# Tuning a minibinder for a Bacillaceae phosphatase domain

The target is a phosphotyrosine protein phosphatase I domain-containing protein from Bacillaceae.

Target sequence: MNVLFICTGNTCRSPMAEAILREKGKGRFHVKSAGVFAGNGAVMSSNATQALSERKIKENHQSQGVSDYLIEWADLILTMTENHKHALVGRWPDAVNKTYTLKEYVMDDEDLKKIEEIYELYTEIEMLKLQYMSKDHNSEDVKKEFEKEVRPLVEKRMKLENSVPSLDISDPFGGPLHLYQETRDEIEALIEKLVKKDDRTKE

Starting binder: MSIIDFFEENRDAVKKVQRRQAPDLFSEIVELLSEIQNTDDEEERRELQRRLRKYLRAFLRFIREVKEEER

Computed backbone of the complex, before any changes:
Amino acid sequence: MNVLFICTGNTCRSPMAEAILREKGKGRFHVKSAGVFAGNGAVMSSNATQALSERKIKENHQSQGVSDYLIEWADLILTMTENHKHALVGRWPDAVNKTYTLKEYVMDDEDLKKIEEIYELYTEIEMLKLQYMSKDHNSEDVKKEFEKEVRPLVEKRMKLENSVPSLDISDPFGGPLHLYQETRDEIEALIEKLVKKDDRTKE
Amino acid sequence: MSIIDFFEENRDAVKKVQRRQAPDLFSEIVELLSEIQNTDDEEERRELQRRLRKYLRAFLRFIREVKEEER
């Protein structure tokens, strides 16, 4: 399975995820990483390198930007944040079916049901917008009717969003070593779930 | 048939596509439709329509895939 990890600069979070999956994946994964705003050839940050060395993981890393080649190469694209997912899908809409945040990809069924409900509410709100675009959208009565219908959907969505853990992996960039260690620990736990989820592919 | 009518007639398939993936693509399509409706600049309209066609091509492919799975 070809797995592509995505972050901003490709010097911190996504290289750590790449190195950890390569180490723990026991040869079942071909792993790469890239950044949505990355130059080519930068080395991994020294604190990320140190955090990995504490796990006896060494990685020769050179940063790279996301490219058509990488998108086509990947069977699965895993982003560190929802904003990374937004940026990637906006440039490569055909990749949407294989692009997830790392957290959402390995999420438990209970939290996944909440995420799916949130996504359905977004869709219902967008469908309601489409319905009112076909009406006399300059009418104050039409505008008031739209606001009345959309309000309970927005309120339910916001309440549900507040009950779900963040899907973002915190950015340690510019911070002290212990933030990189915390980020490494979070990524490591998620990668362990990813490897367990993949056990079905041995079938 | 307008694209708006198409989405209404295929509401369940739209929901299934969005439930499987992030809602980002459909939201972008709806925003582009609103922007095209509200712009008077022909060059801006052409660029918005180009982006819309790109997103629609991908989204309609996913709609067809969902409908094929239901057979």

All structures and binding effects described here are computed, not measured.

## Helix 3 and the turn into helix 2

Does the A58T mutant represent an improvement in binding to the target?

Prediction: No, a regression from the baseline, the best design so far. In the binder's third helix, A58 rests against target P93 and D94. Threonine keeps those contacts and adds a hydrogen bond to D94, but binder F62 loses touch with D94, and binder S34 with target M133. A branched side chain may be awkward in this spot, and threonine also suits a helix less well than alanine.

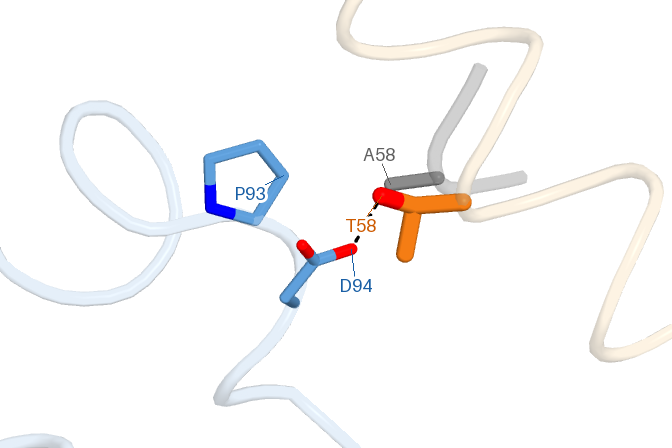
A58T beside target P93 and D94, with the old side chain in gray, the new one in orange and target residues in blue. Throughout, dashed lines are the polar contacts of just the one model drawn; some don't hold up in repeat predictions, and the text doesn't count them.

Might the L25M mutant be expected to bind more poorly?

Prediction: Yes, poorer binding is expected. Binder L25, early in helix 2, only grazes target P93 and V96. The longer methionine settles against both, and binder V14 and K15 pick up contacts with target M127 and E124. These gains don't explain the decline. One possibility is that leucine serves the binder's own fold better.

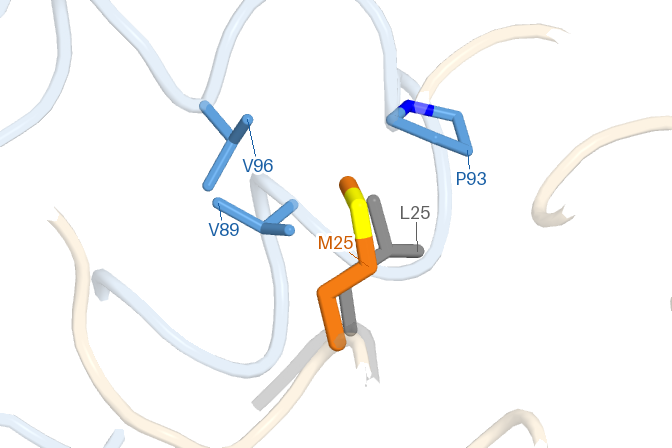
L25M with target V89, P93 and V96.

Is Q21Y bad news for binding?

Prediction: No, neither good nor bad. Binder Q21, in the loop between helices 1 and 2, lies against target V96 and N97 and hydrogen bonds to N97's side chain and backbone. Tyrosine trades this for nonpolar contact with target V89, P93 and V96. The binder shifts, and its R19 loses a salt bridge to target E120 while meeting target Y119. Gains and losses seem to cancel, and the baseline keeps glutamine.

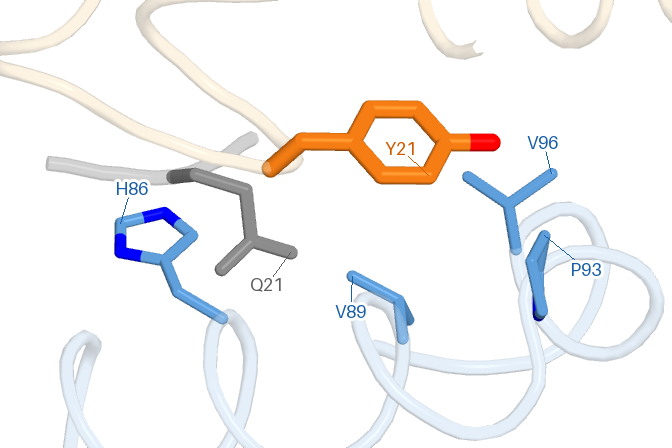
Q21Y near target H86, V89, P93 and V96, with the old binder superimposed on the new pose.

Does Q21E improve binding?

Prediction: No, it makes binding worse. The mutant has no reliable modelled pose, so its contacts can't be read. Glutamate has nearly the shape of glutamine, but it is charged and its side chain cannot donate a hydrogen bond. That probably makes it a poor partner for the backbone of target N97.

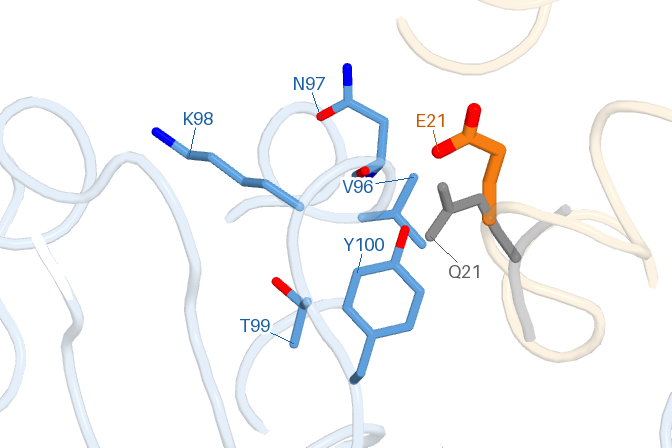
Q21E with the target stretch from V96 to Y100.

If D24R were made, would binding suffer?

Prediction: No, it would hold steady. At the start of binder helix 2, aspartate and arginine both lean on target H86, though in the mutant binder P23 slips off target Y122. Tolerance of a charge reversal suggests that charge matters little here in this design. D24 stays.

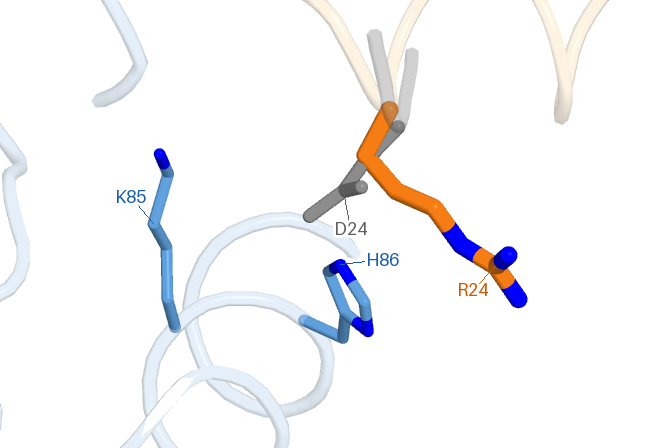
D24R next to target K85 and H86.

Does the P23D mutant represent an improvement?

Prediction: No, a large regression. Binder P23 opens helix 2 and sets its ring against target Y119 and Y122. With aspartate, no trustworthy pose emerges. The likely cost is replacing a rigid, nonpolar ring with a charge that prefers water, on an aromatic patch with acidic target E120 nearby.

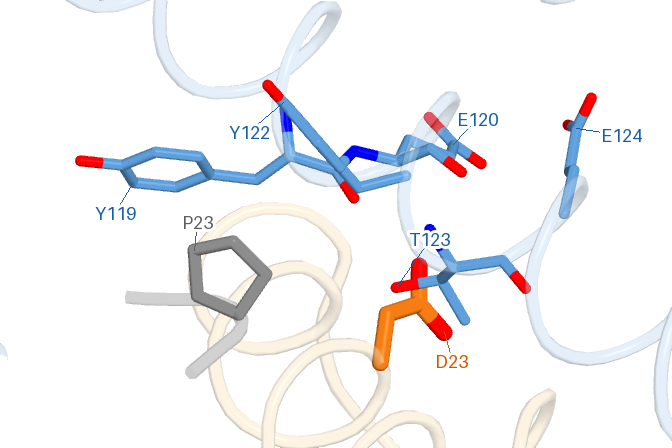
P23D with target residues Y119, E120, Y122, T123 and E124, the mutant superimposed on the earlier design's pose.

## Helices 2 and 3 along the target surface

Might Y55W be expected to bind more poorly?

Prediction: Yes, poorer binding is expected. Binder Y55, in helix 3, covers target G90 and P93 and hydrogen bonds to the G90 backbone. Tryptophan covers the same residues and reaches target V89, but the hydrogen bond is gone. Elsewhere, binder V14 and L25 gain contacts and S34 loses target M133. The extra surface apparently cannot replace a well-placed hydroxyl.

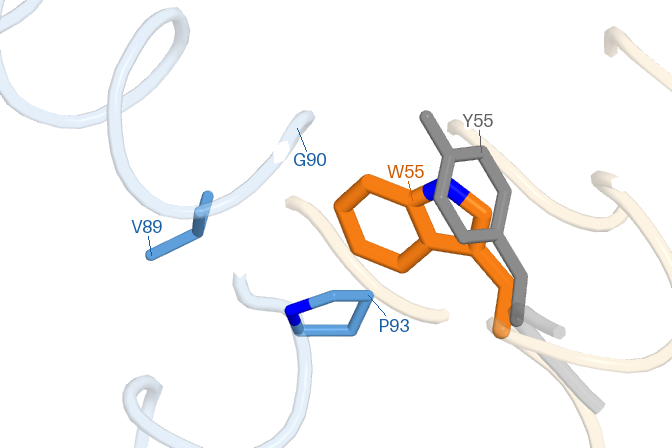
Y55W against target V89, G90 and P93.

Is S27I bad news for binding?

Prediction: No, it's good news. Binder S27, in helix 2, touches only target E126. Isoleucine keeps that contact and extends to the ring of target Y122, plausibly burying nonpolar surface that serine is too small to cover. Binder E8 drifts from target Q131, but the mutant still comes out ahead and becomes the baseline.

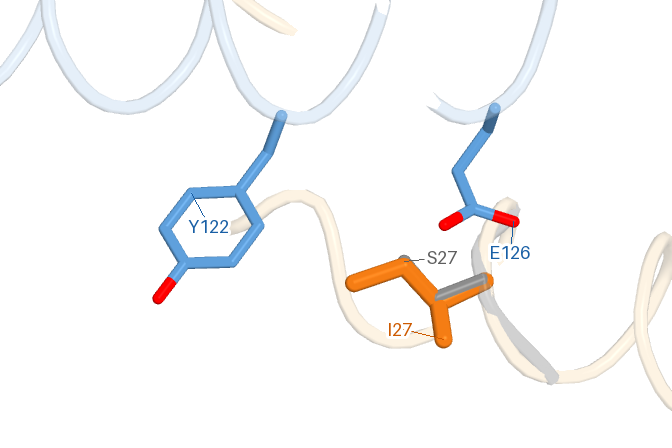
S27I with target Y122 and E126.

Does R61Y improve binding?

Prediction: No, it makes binding worse. Binder R61, in helix 3, forms a salt bridge with target D94. Tyrosine has no positive charge to offer and finds no lasting partner on the target. Binder R19 gains some contact with target E120, which seems too little to make up for the lost charge pair.

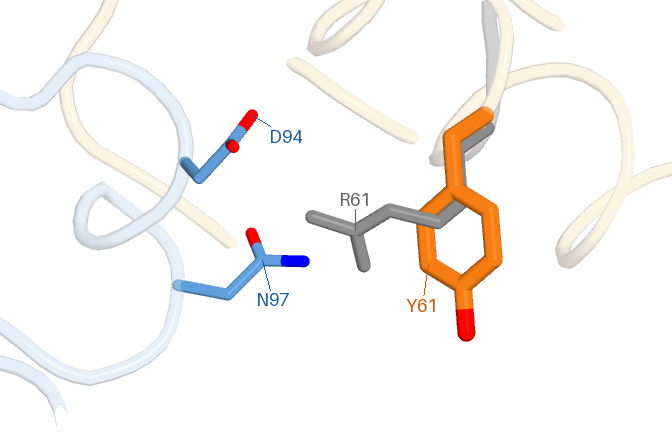
R61Y near target D94 and N97.

If F26Y were made, would binding suffer?

Prediction: Yes, and badly. In the baseline, F26 on binder helix 2 nestles against target E126, M127 and L130. Tyrosine adds only a hydroxyl, yet the mutant cannot be placed with any certainty. The site may be too tight for a longer side chain, or may bury the hydroxyl without a hydrogen-bond partner.

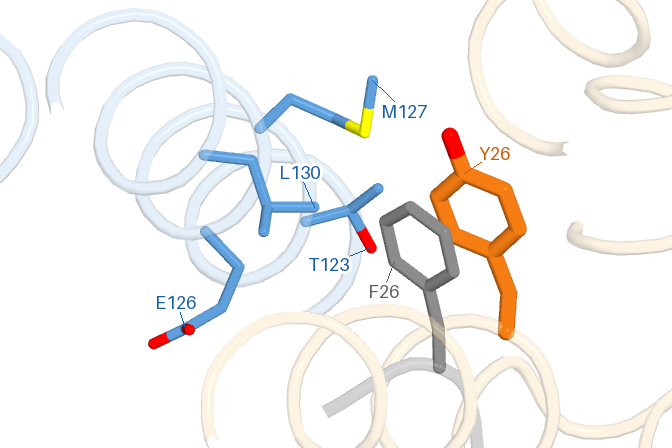
F26Y among target T123, E126, M127 and L130.

Does the F26L mutant represent an improvement?

Prediction: Yes, an improvement. Leucine keeps target E126, gives up M127 and L130, and meets T123, while binder R19 moves against target E120. Taken with the tyrosine result, this suggests a crowded site where a compact nonpolar side chain fits more comfortably than a ring. F26L joins S27I in the baseline.

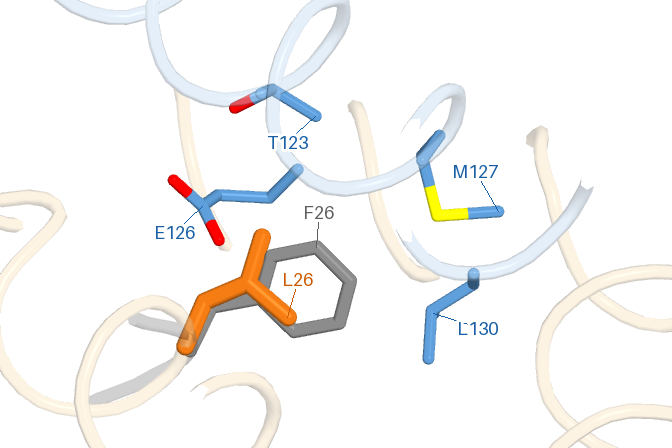
F26L among target T123, E126, M127 and L130.

Might F62Y be expected to bind more poorly?

Prediction: Yes, poorer binding is expected. Binder F62, in helix 3, lies across target D94, V96 and N97. Tyrosine stays on V96 and N97, and swaps the packing against D94 for a hydrogen bond to its backbone. As with A58T, a new hydrogen bond comes without a predicted benefit, perhaps because it doesn't repay the cost of pulling a hydroxyl out of water.

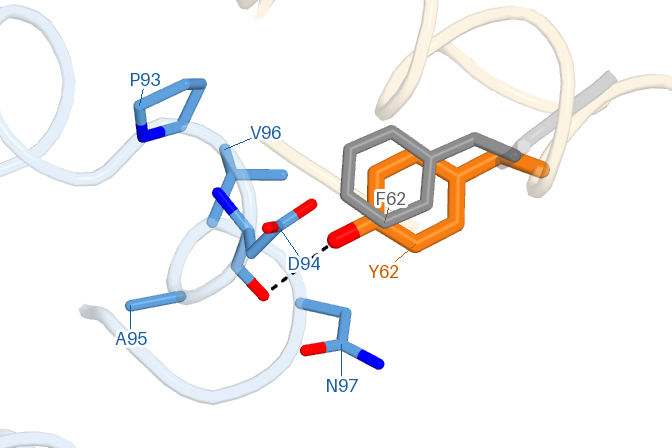
F62Y with the target stretch from P93 to N97.

Is K54M bad news for binding?

Prediction: Yes, it's very bad news. Binder K54, in helix 3, lays its carbon chain on target P93 and hydrogen bonds to the backbone of target R91. Methionine preserves the P93 contact but has no amino group for the bond, which is probably the main loss. Farther away, binder Q21 gains packing on target N97, while binder A22 and Q37 lose target K85 and H137.

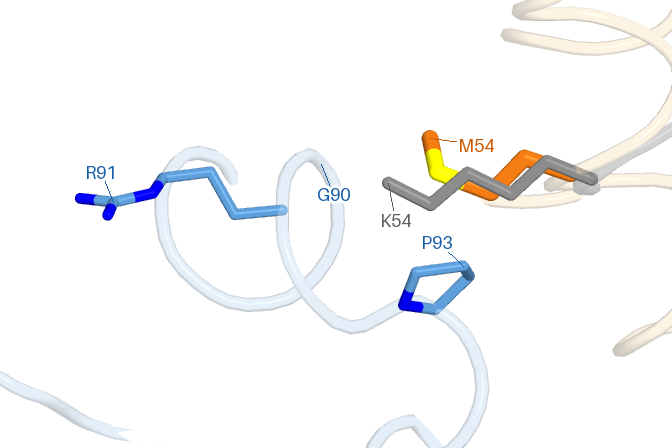
K54M with target G90, R91 and P93.

## Helix 1, the loop and helix 3

Does E8L improve binding?

Prediction: Yes. In the baseline, E8 on binder helix 1 hardly reaches target M127 and Q131. Leucine sits against target L130 and Q131, and binder V14 and S34 gain contacts with target M127 and M133. A nonpolar side chain likely suits this strip of leucine and methionines better than a charge does. The gain comes even though binder R19 loses its salt bridge to target E120 and binder A22 leaves target K85. E8L is carried forward with S27I and F26L.

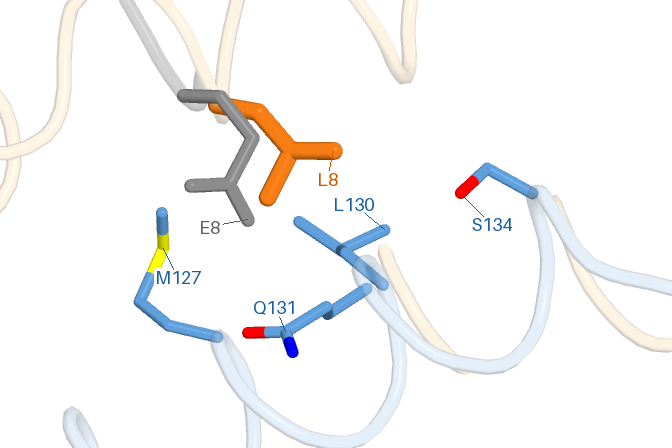
E8L with target M127, L130, Q131 and S134.

If Q21Y were made on this baseline, would binding suffer?

Prediction: Yes, binding would suffer. Binder Q21 here touches target V96 and hydrogen bonds to N97. Tyrosine touches both but makes no such bond, and binder D24 loses its hydrogen bond to target H86. Salt bridges from binder K15 and R19 to target E124 and E120 appear, without rescuing the mutant.

The same change is neutral in the starting design, where the binder shifts and the ring reaches target V89 and P93. It finds neither here, which may account for the difference. A change has to be judged in the design that carries it.

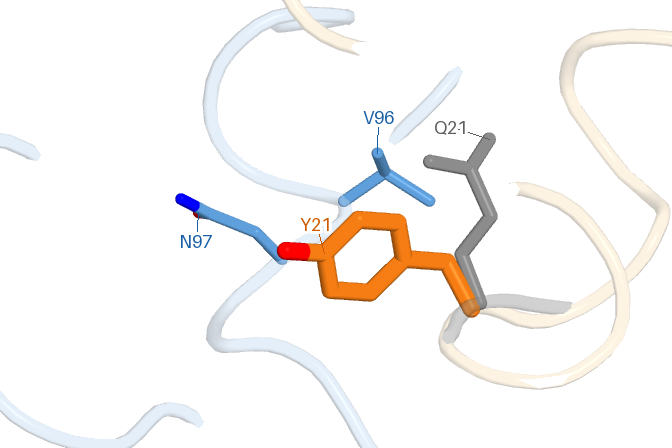
Q21Y beside target V96 and N97.

Does the A22E mutant represent an improvement?

Prediction: No, a large regression. Binder A22, in the loop, tucks its methyl group against target Y119. The glutamate mutant yields no dependable pose. As at neighboring P23, a charged side chain probably fits poorly against this aromatic surface, and here the added bulk may also hurt.

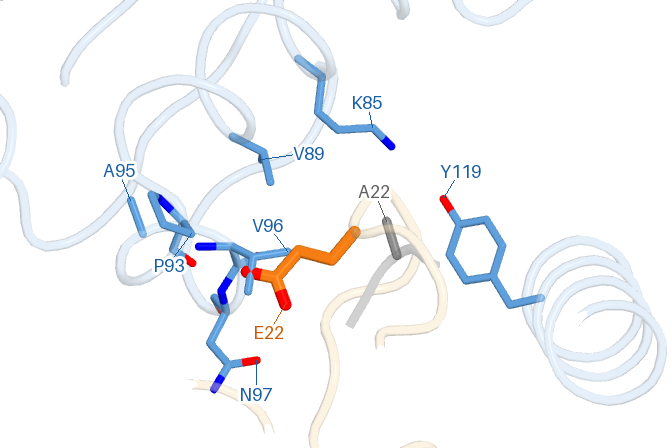
A22E near target K85, V89, P93, V96 and Y119, the mutant superimposed on the earlier design's pose.

Might Y55E be expected to bind more poorly?

Prediction: Yes, much poorer binding is expected. Glutamate holds no stable contact with the target, losing both the packing on G90 and P93 and the hydrogen bond to the G90 backbone. Binder D24 also loses its bond to target H86. Tryptophan keeps the packing and costs less, so both the ring and the hydroxyl of Y55 appear to contribute.

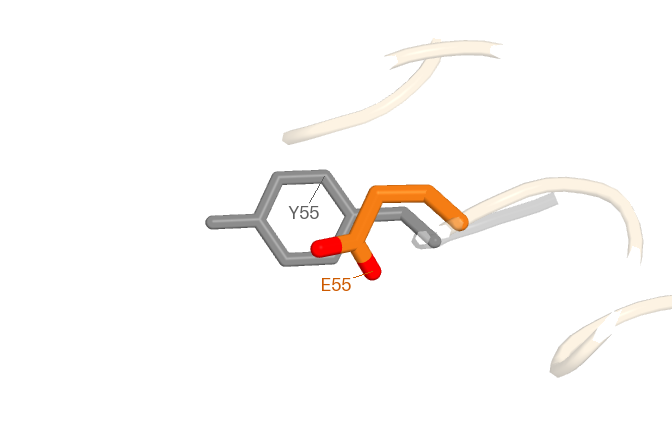
Y55E with the old binder superimposed on the new pose and no target residue close enough to draw.

## What this target wants from a binder

The best design combines E8L, F26L and S27I. It is predicted to bind far better than the starting binder, with a confidently modelled interface.

Final binder: MSIIDFFLENRDAVKKVQRRQAPDLLIEIVELLSEIQNTDDEEERRELQRRLRKYLRAFLRFIREVKEEER

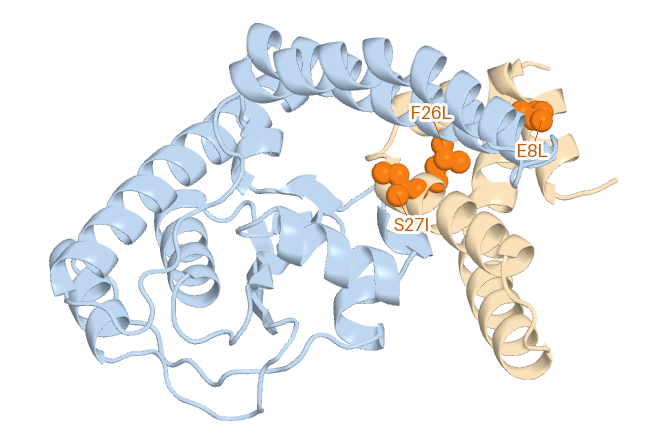
The final complex, with the target in pale blue, the binder in pale orange and the side chains that differ from the start as orange spheres.

Along the target helix running from Y119 to M133, the predictions favor nonpolar side chains of the right size. Binder position 8 does well with leucine against target L130 and Q131, and position 27 with isoleucine against target Y122 and E126. Position 26 prefers leucine to phenylalanine and rejects tyrosine. Binder A22 and P23, both on target Y119, are best kept small and uncharged. Binder I4, F7, V14 and V30 add packing along this helix, though no mutant tests them.

Around target G90 to N97, the predictions favor keeping the existing polar links: binder K54 to the R91 backbone, Y55 to the G90 backbone, R61 to D94 and Q21 to N97. The packing beside them does best with the original L25, A58 and F62. Binder position 24 looks more forgiving, accepting either charge in the starting design.

The predictions argue against acidic side chains at binder positions 21, 22, 23 and 55, and against trading the backbone hydrogen bonds of K54 and Y55 for nonpolar bulk. They also warn against trusting an added contact: T58 and Y62 each gain a hydrogen bond and M25 gains packing, yet all are predicted to weaken binding.